# Side-chain replacements in an antibody Fv against a Spirochaeta aurantia protein

The target was the uncharacterized 12.7 kDa protein in the trpE 5' region of Spirochaeta aurantia.

Target sequence: MATDASYAAFVVDQAGPRLRVRVGRMFGEYALYVDEKVVGFLCDNRTLLKPTDAGREFFENPEIGHPYPGAKDYWVADDVVEEAPRFQDLLRVTAAALPAPKPRKAKTKTPGAQP

Starting Fv, numbered sequentially along each chain: VH: EVQLVESGGGLVQPGGSLRLSCAASGFVLSFYEMNWVRQAPGKGLEWVGEIGEGEDIATTHYAESVKGRFTISRDDSKNSLYLQMNSLKTEDTAVYYCARIEFILRTDAGGKPSDEPWGQGTTVTVSS VL: DIVMTQTPLSLSVTPGQPASISCKSSQSLQLSPNLNMLNWVLQKPGQSPQRLIYEASNRDSGVPDRFSGSGSGTDFTLKISRVEAEDVGVYYCMQNIEPITFGQGTKLEIK

The two are predicted to dock like this:
């Protein structure tokens, strides 16, 4: 992987204690989750977020990145990550604009939790 | 209940092959990093390899001692993980475990890390 | 690979007495000032391994509070304040920042 674990830890720290955020490995990179929704990826020590209408206002001219071959366009959010309150607002509105997450539990009596 | 059950171990001669299976229940296997870990008789735990999450892109990594001989694969329709072992050597004699072990970082609101279940293990003996 | 070195490799402890196990890593496991990605795993006789401590100092569910983890960077310690018969087994430190590596294991016995 081209993303340092310490960079991923920095991004989680910038997300603050109140959002339900985690980072885990996915597709050979790091996936960024808010409320168990994939909102983006950490690749090459950069933060790539899914484009949403609500998130657009956080960028002037967003640079486009791709977390893996064949992926859709993502916005490079490195400048926003550096400003913790802005980053947290961007994460919140991005997650709100995305569909409910896929269940991680299978073939159980109790369906997987929904955010 | 989350459960992992290994099978397919047995006695095989050096140079032979075996395929180990790991059946998962209670969770969707492809959503998690999965690992094979082995333990030679009277020895410590040794990581064998991993397969990353994601149905369409399955990244695998292997310990140098097994690279080129062992292959990890996943069958999502059966919710099962496999370890194909070729060109077996006597030093491959061990109990083989499958385990859900992930690298996860989270905020305080993200709660505790998930459980890391291990199977009961299946024994592979490589002997003439 | 990150090499994990445990000491001692064997402990024989009188019930009720403390035990201490050291783990040193060849590279820092500290990802931020308060985050060290070091786990402790126990394998009881005849059982599969199970995690005891995650992130250097956090006990897993159901782990008695006589177990405590500490340390940072490259030096970590697992302590058992009062060893009980059920604590026998082999203790491993491990890391998962890079491909998983384990310490050699520390066998705990009651004498």
């Amino acid at each position: 992987m081209a993303t340092d674990a310490s960079y991923a830890a920095f991004v989680v720290d910038q997300a603050g204690p109140r959002l339900r955020v985690r980072v885990g490995r996915m597709f050979g990179e790091y996936a960024l989750y808010v409320d168990e929704k994939v909102v983006g990826f950490l690749c090459d020590n950069r933060t790539l977020l899914k484009p949403t209408d609500a998130g657009r206002e956080f960028f002037e001219n967003p640079e486009i990145g791709h977390p893996y071959p064949g992926a859709k366009d993502y916005w490079v959010a490195d400048d926003v990550v550096e400003e913790a309150p802005r980053f947290q607002d961007l994460l919140r509105v991005t997650a709100a604009a995305l569909p409910a997450p896929k269940p991680r539990k299978a073939k159980t009596k109790t369906p997987g939790a929904q955010p | 209940e989350v459960q992992l059950v290994e099978s397919g171990g047995g006695l095989v001669q050096p140079g032979g092959s075996l395929r180990l299976s790991c059946a998962a229940s209670g969770f969707v296997l492809s959503f998690y990093e999965m690992n094979w870990v082995r333990q030679a008789p009277g020895k410590g735990l040794e990581w064998v390899g991993e397969i990353g999450e994601g149905e369409d892109i399955a990244t695998t990594h292997y310990a140098e001692s097994v690279k080129g001989r062992f292959t990890i694969s996943r069958d999502d329709s059966k919710n099962s993980l496999y370890l194909q072992m070729n060109s077996l050597k006597t030093e491959d004699t061990a109990v083989y475990y499958c385990a859900r072990i992930e690298f996860i970082l989270r905020t305080d609101a993200g709660g505790k890390p998930s459980d890391e279940p291990w199977g009961q293990g299946t024994t592979v003996t490589v002997s003439s | 690979d990150i090499v994990m070195t445990q000491t001692p490799l064997s402990l024989s402890v009188t019930p009720g007495q403390p035990a201490s196990i050291s783990c040193k890593s060849s590279q820092s496991l500290q990802l931020s000032p308060n985050l060290n990605m070091l786990n402790w795993v126990l394998q009881k006789p005849g059982q599969s391994p199970q995690r005891l401590i995650y992130e250097a100092s956090n006990r897993d569910s159901g782990v008695p509070d006589r177990f405590s983890g500490s340390g940072s960077g490259t030096d970590f310690t697992l302590k058992i304040s009062r060893v009980e018969a059920e604590d026998v087994g082999v203790y491993y430190c491990m890391q998962n920042i890079e491909p998983i590596t384990f310490g050699q294991g520390t066998k705990l016995e009651i004498k």

All structures and binding effects described here were predicted by computation, and none was measured.

## Variant 1

Heavy Phe103→Gln, in CDR-H3, reduced predicted binding relative to the starting design, which remained the template. The phenyl ring had rested against target Ala5, Arg25 and Tyr30, whereas glutamine reached only Tyr30. Its new hydrogen bond to that tyrosine apparently could not compensate for the broader aromatic packing.

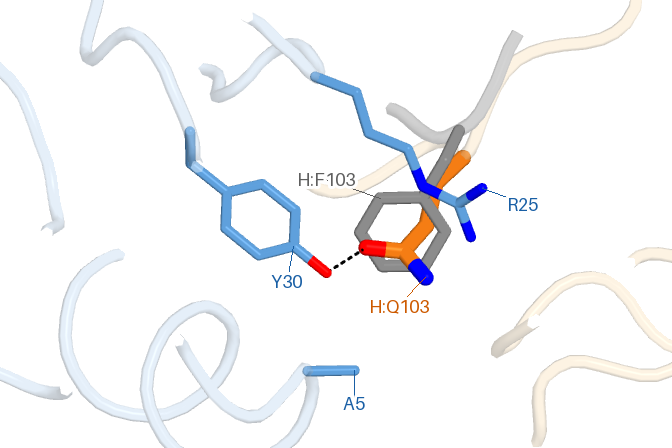
Heavy Phe103→Gln, with the old side chain gray, the new one orange and target Ala5, Arg25 and Tyr30 blue. Each close-up shows one of several predicted models, with close polar atoms joined by dashes; a bond that most other predictions lack is treated as absent in the text.

## Variant 2

Predicted affinity increased with heavy Leu105→Ile in CDR-H3, and this variant became the template. Isoleucine kept leucine's contacts with target helix residues Ala8 and Ala9 and its backbone hydrogen bond to strand residue Val23, while adding packing against Val12 and Val23. Branching nearer the backbone probably fitted this nonpolar patch more closely.

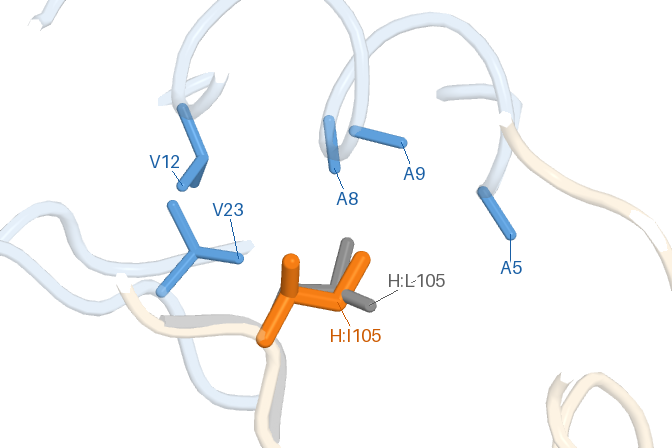
Heavy Leu105→Ile beside target Ala8, Ala9, Val12 and Val23.

## Variant 3

Heavy Phe31→Lys, in CDR-H1, left predicted binding about the same and was not adopted. Lysine lost the ring's contact with target Pro103 but still lay against Arg104 and bonded to it through the backbone, suggesting that the ring was dispensable.

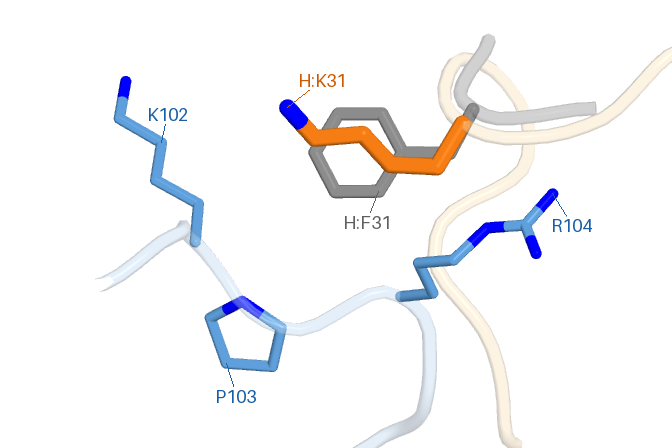
Heavy Phe31→Lys beside target Lys102, Pro103 and Arg104.

## Variant 4

With heavy Glu53→Ala in CDR-H2, predicted binding was essentially unchanged, and the template was kept. Glutamate had touched target Met26, hydrogen-bonded to Tyr33 and formed a salt bridge with Arg104. Alanine exchanged these for a backbone hydrogen bond with target Phe27. The carboxylate's interactions may have barely repaid the cost of shedding water.

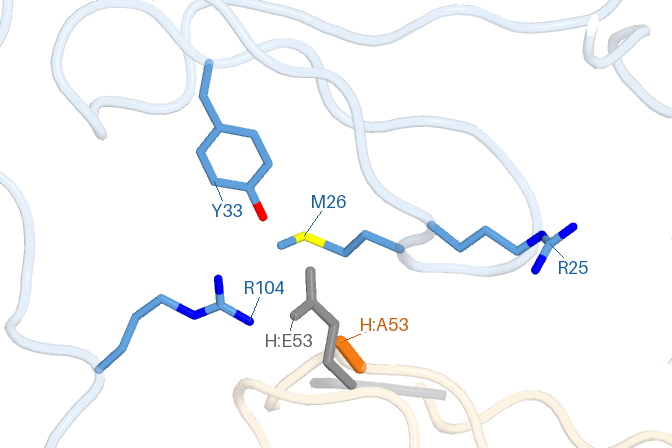
Heavy Glu53→Ala with target Arg25, Met26, Tyr33 and Arg104.

## Variant 5

Combining heavy Glu33→Trp in CDR-H1 with Glu102→Asp and Ile105→Phe in CDR-H3 made predicted binding far weaker, so the template stood. Heavy Glu33 and Glu102 had formed salt bridges with target Arg25 and Arg104, respectively, while heavy Ile105 occupied the nonpolar patch. The variant could not be placed reliably on the target. Lost charge pairing and crowding by larger rings were plausible causes, but no single replacement could be blamed.

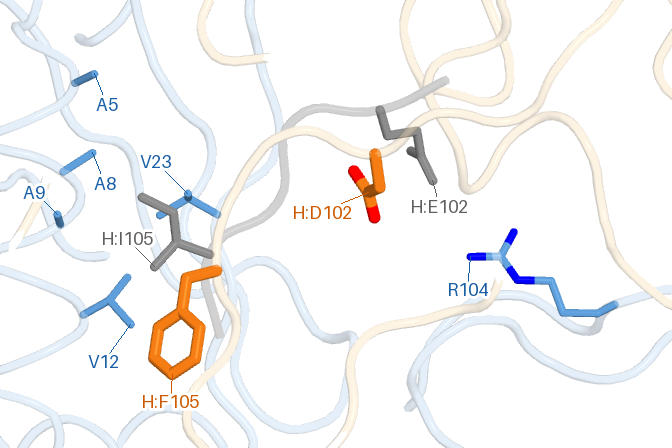
Heavy Ile105→Phe and Glu102→Asp with target Ala8, Ala9, Val12, Val23 and Arg104.

## Variant 6

Heavy Val28→Thr and Phe31→Lys in CDR-H1, together with Asp108→Pro in CDR-H3, slightly improved predicted binding, and all three entered the template. Heavy Thr28 only grazed target Arg104, losing valine's backbone bond there and its contact with Ala106. Heavy Lys31 kept just its backbone bond to target Arg104, and proline met target Pro17 as aspartate had. These contacts did not explain the small gain, although proline may have stiffened the loop.

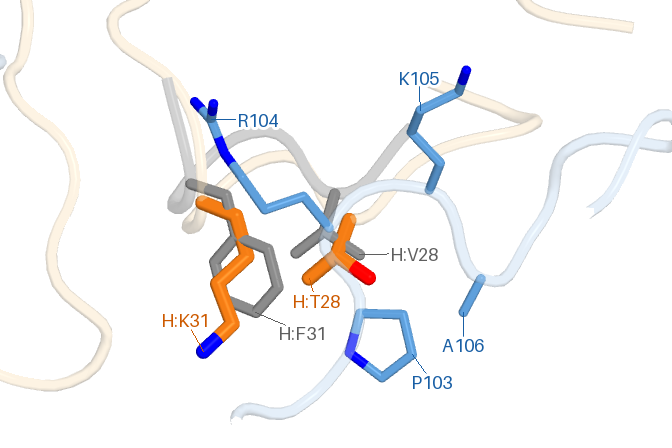
Heavy Phe31→Lys and Val28→Thr along target Pro103 to Ala106.

## Variant 7

Predicted affinity decreased with heavy Ala109→Phe in CDR-H3, which was discarded. Alanine had made a backbone hydrogen bond with target Pro17 and touched Arg18 and Arg20. Phenylalanine lay against target Leu19 and Arg20 without that bond, and heavy Pro108 also lost contact with Pro17. The bulky ring probably displaced this turn from the target loop.

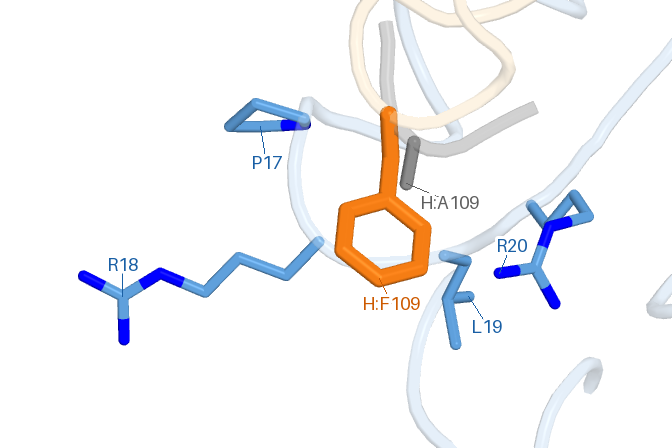
Heavy Ala109→Phe along target Pro17 to Arg20.

## Variant 8

Heavy Lys31→Arg, Glu53→Ala and Thr107→Asn, one in each heavy CDR, had no clear effect on predicted binding and were not retained. Arginine added a hydrogen bond to the backbone of target Lys102, and alanine traded glutamate's polar contacts for a backbone bond with target Phe27. Asparagine kept threonine's bonds to the backbone of target Leu19 and Val21 and added one to Gly16. Losses nearby may have offset these additions, since heavy Pro108 and Ala109 gave up their interactions with target Pro17, and heavy Ile105 its packing against target Val23.

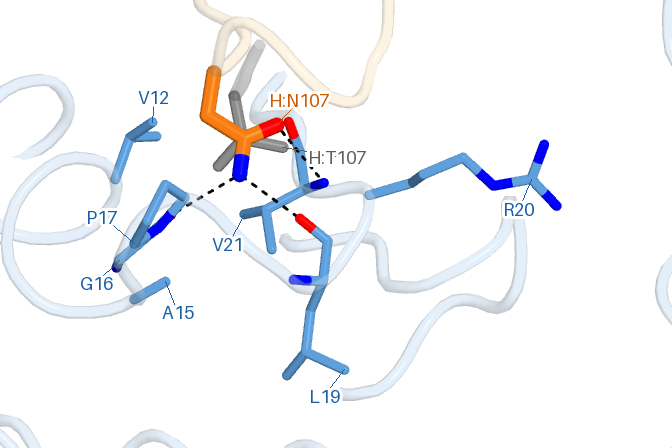
Heavy Thr107→Asn near target Gly16, Pro17, Leu19 and Val21.

## Variant 9

Heavy Gly110→Tyr, in CDR-H3, left predicted affinity level and the template as it was. Glycine had scarcely reached target Leu19 and Arg20, whereas tyrosine covered Arg20, Val21 and Arg22 and hydrogen-bonded to Glu36. The extra surface brought no evident benefit, perhaps because heavy Glu53 and Ile104 lost contacts at the same time.

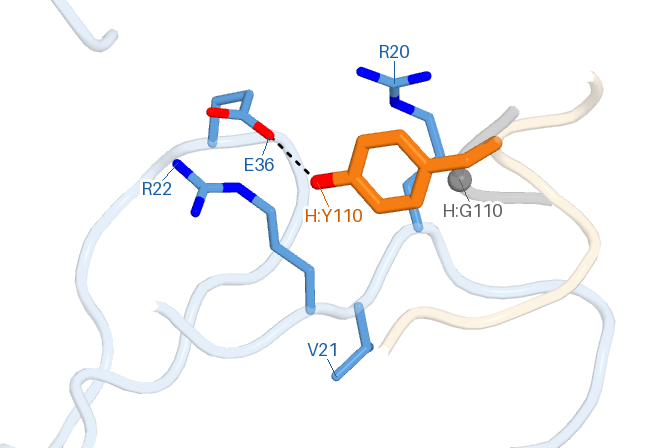
Heavy Gly110→Tyr with target Arg20, Val21, Arg22 and Glu36.

## Variant 10

When heavy Glu53→Pro accompanied Gly110→Tyr, predicted binding was stronger, and both were carried forward. Proline gave up glutamate's polar interactions and sat against target Arg25 and Met26. Tyrosine, reaching well beyond glycine, contacted target Val21 and Arg22 and hydrogen-bonded to Arg104, the glutamate's former partner. Because tyrosine alone had been neutral, the gain appeared to require proline, either by itself or in cooperation with tyrosine.

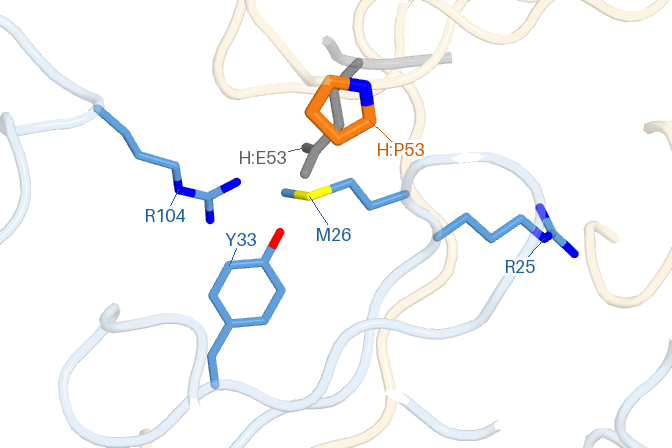
Heavy Glu53→Pro with target Arg25, Met26, Tyr33 and Arg104.

## Variant 11

Predicted binding held steady with heavy Ile104→Val in CDR-H3, and the template kept isoleucine. Both side chains leaned on target Arg22, so the additional carbon of isoleucine seemed to contribute little.

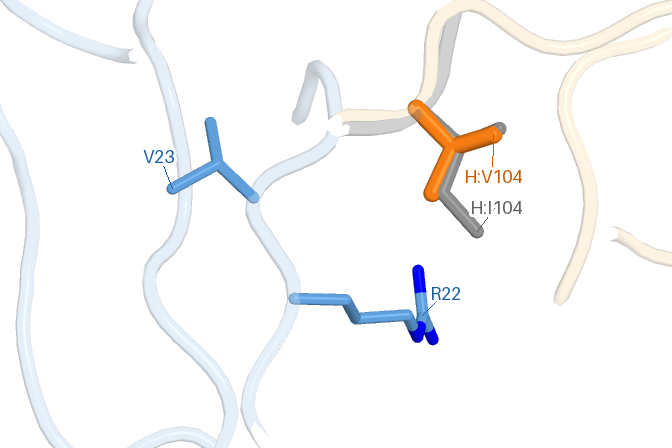
Heavy Ile104→Val beside target Arg22 and Val23.

## Variant 12

Heavy Pro53→Ala in CDR-H2 and Arg106→Lys in CDR-H3 together left predicted affinity about the same, and neither was kept. Alanine lost proline's packing against target Arg25 and Met26, while lysine preserved the contact with target Arg22. This tolerance suggested that proline's own contacts were not essential.

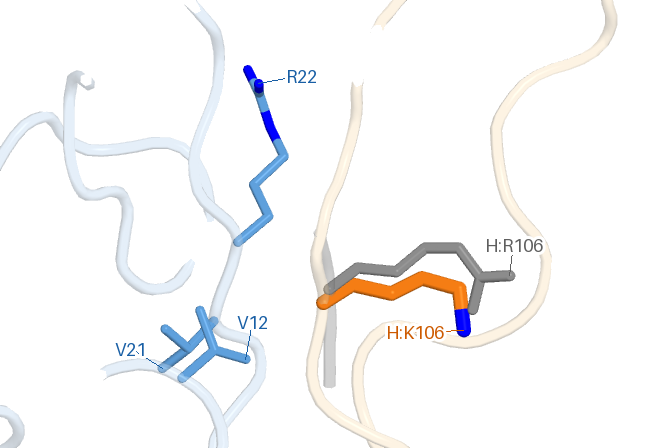
Heavy Arg106→Lys near target Val12, Val21 and Arg22.

## Variant 13

Light Ser32→Leu, in CDR-L1, weakened predicted binding and was dropped. Serine had only brushed target helix residues Ala9 and Asp13, whereas leucine pressed against both. A nonpolar group may have shielded the aspartate from water without offering a hydrogen bond, although heavy CDR-H1 contacts also shifted.

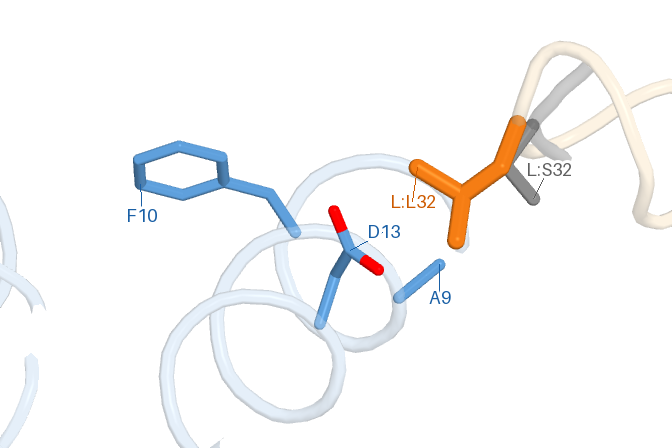
Light Ser32→Leu beside target Ala9, Phe10 and Asp13.

## Variant 14

With heavy Arg106→Phe and Ala109→Pro, both in CDR-H3, predicted affinity decreased sharply, and the template was retained. Phenylalanine still met target Arg22. Proline touched target Pro17 but lost alanine's backbone bond to it, along with packing against Arg18, Leu19 and Arg20. Proline lacks an amide hydrogen to donate, which offered one explanation, but neither replacement was tested alone.

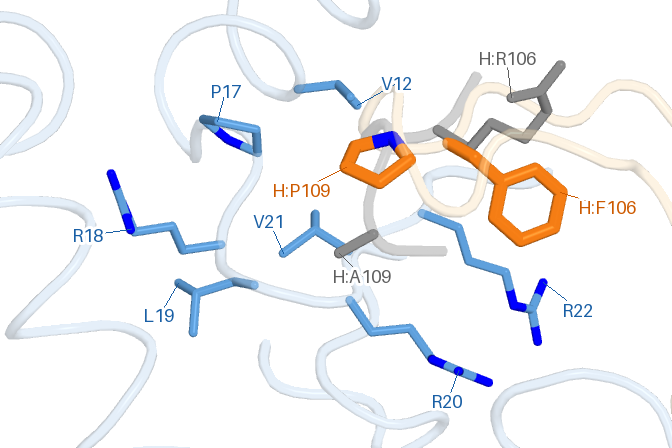
Heavy Ala109→Pro and Arg106→Phe along target Pro17 to Arg22.

## Variant 15

Heavy Phe27→Gln and Thr28→Phe in CDR-H1, with Tyr110→Gln in CDR-H3, left predicted binding effectively unchanged and were not adopted. Heavy Gln27 largely lost the packing against target Lys105, while heavy Phe28 spread along target Pro103 to Ala106 and kept the backbone bond with Arg104. Heavy Gln110 still touched target Arg22 and hydrogen-bonded to Glu36 instead of Arg104. Gains and losses may have balanced.

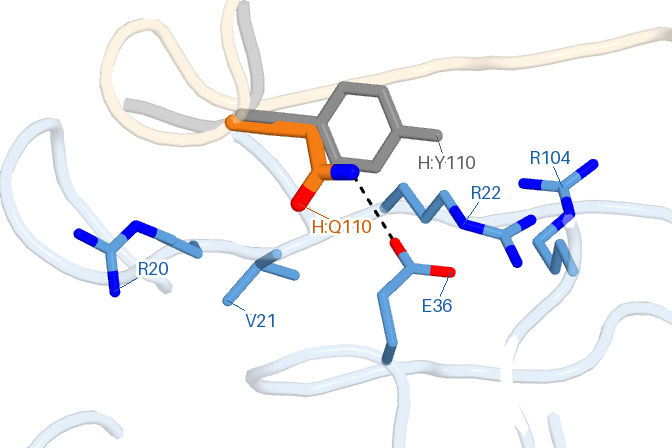
Heavy Tyr110→Gln with target Val21, Arg22, Glu36 and Arg104.

## Final design and target preferences

Variant 10 was the best overall, with far stronger predicted binding than the starting design. It carried heavy Val28→Thr, Phe31→Lys, Glu53→Pro, Leu105→Ile, Asp108→Pro and Gly110→Tyr.

Final sequence: VH: EVQLVESGGGLVQPGGSLRLSCAASGFTLSKYEMNWVRQAPGKGLEWVGEIGPGEDIATTHYAESVKGRFTISRDDSKNSLYLQMNSLKTEDTAVYYCARIEFIIRTPAYGKPSDEPWGQGTTVTVSS VL: DIVMTQTPLSLSVTPGQPASISCKSSQSLQLSPNLNMLNWVLQKPGQSPQRLIYEASNRDSGVPDRFSGSGSGTDFTLKISRVEAEDVGVYYCMQNIEPITFGQGTKLEIK

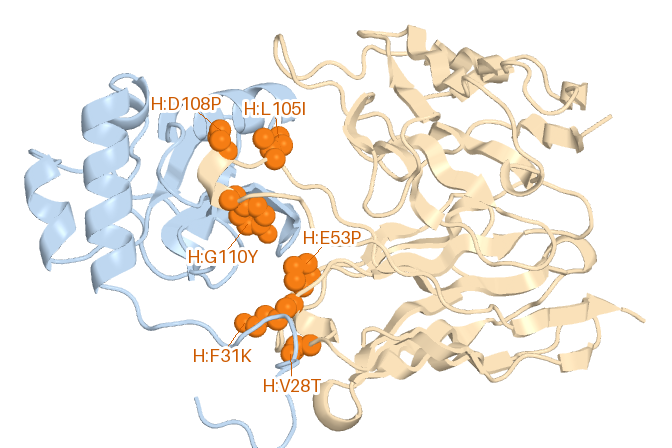
The final complex, with the target pale blue, the binder pale orange and side chains that differ from the start as orange spheres.

The predictions favored an interface centered on heavy CDR-H3, with an aromatic ring at 103, isoleucine at 105 between the target's helix and strand, and a small residue at 109 able to bond with the backbone of target Pro17. Polar heavy Thr107 tied the loop to the backbone of target Leu19 and Val21. Acidic heavy Glu33 and Glu102 paired with target Arg25 and Arg104, although their individual importance was not isolated.

Heavy Pro53 and Tyr110 were favored as a pair, while heavy positions 28, 31 and 104 tolerated alternatives. The predictions argued against glutamine at heavy 103, a bulky ring at heavy 109 and leucine at light 32 beside target Asp13. Most strongly disfavored were heavy Phe106 combined with Pro109, and altering both salt-bridging glutamates while enlarging heavy 105.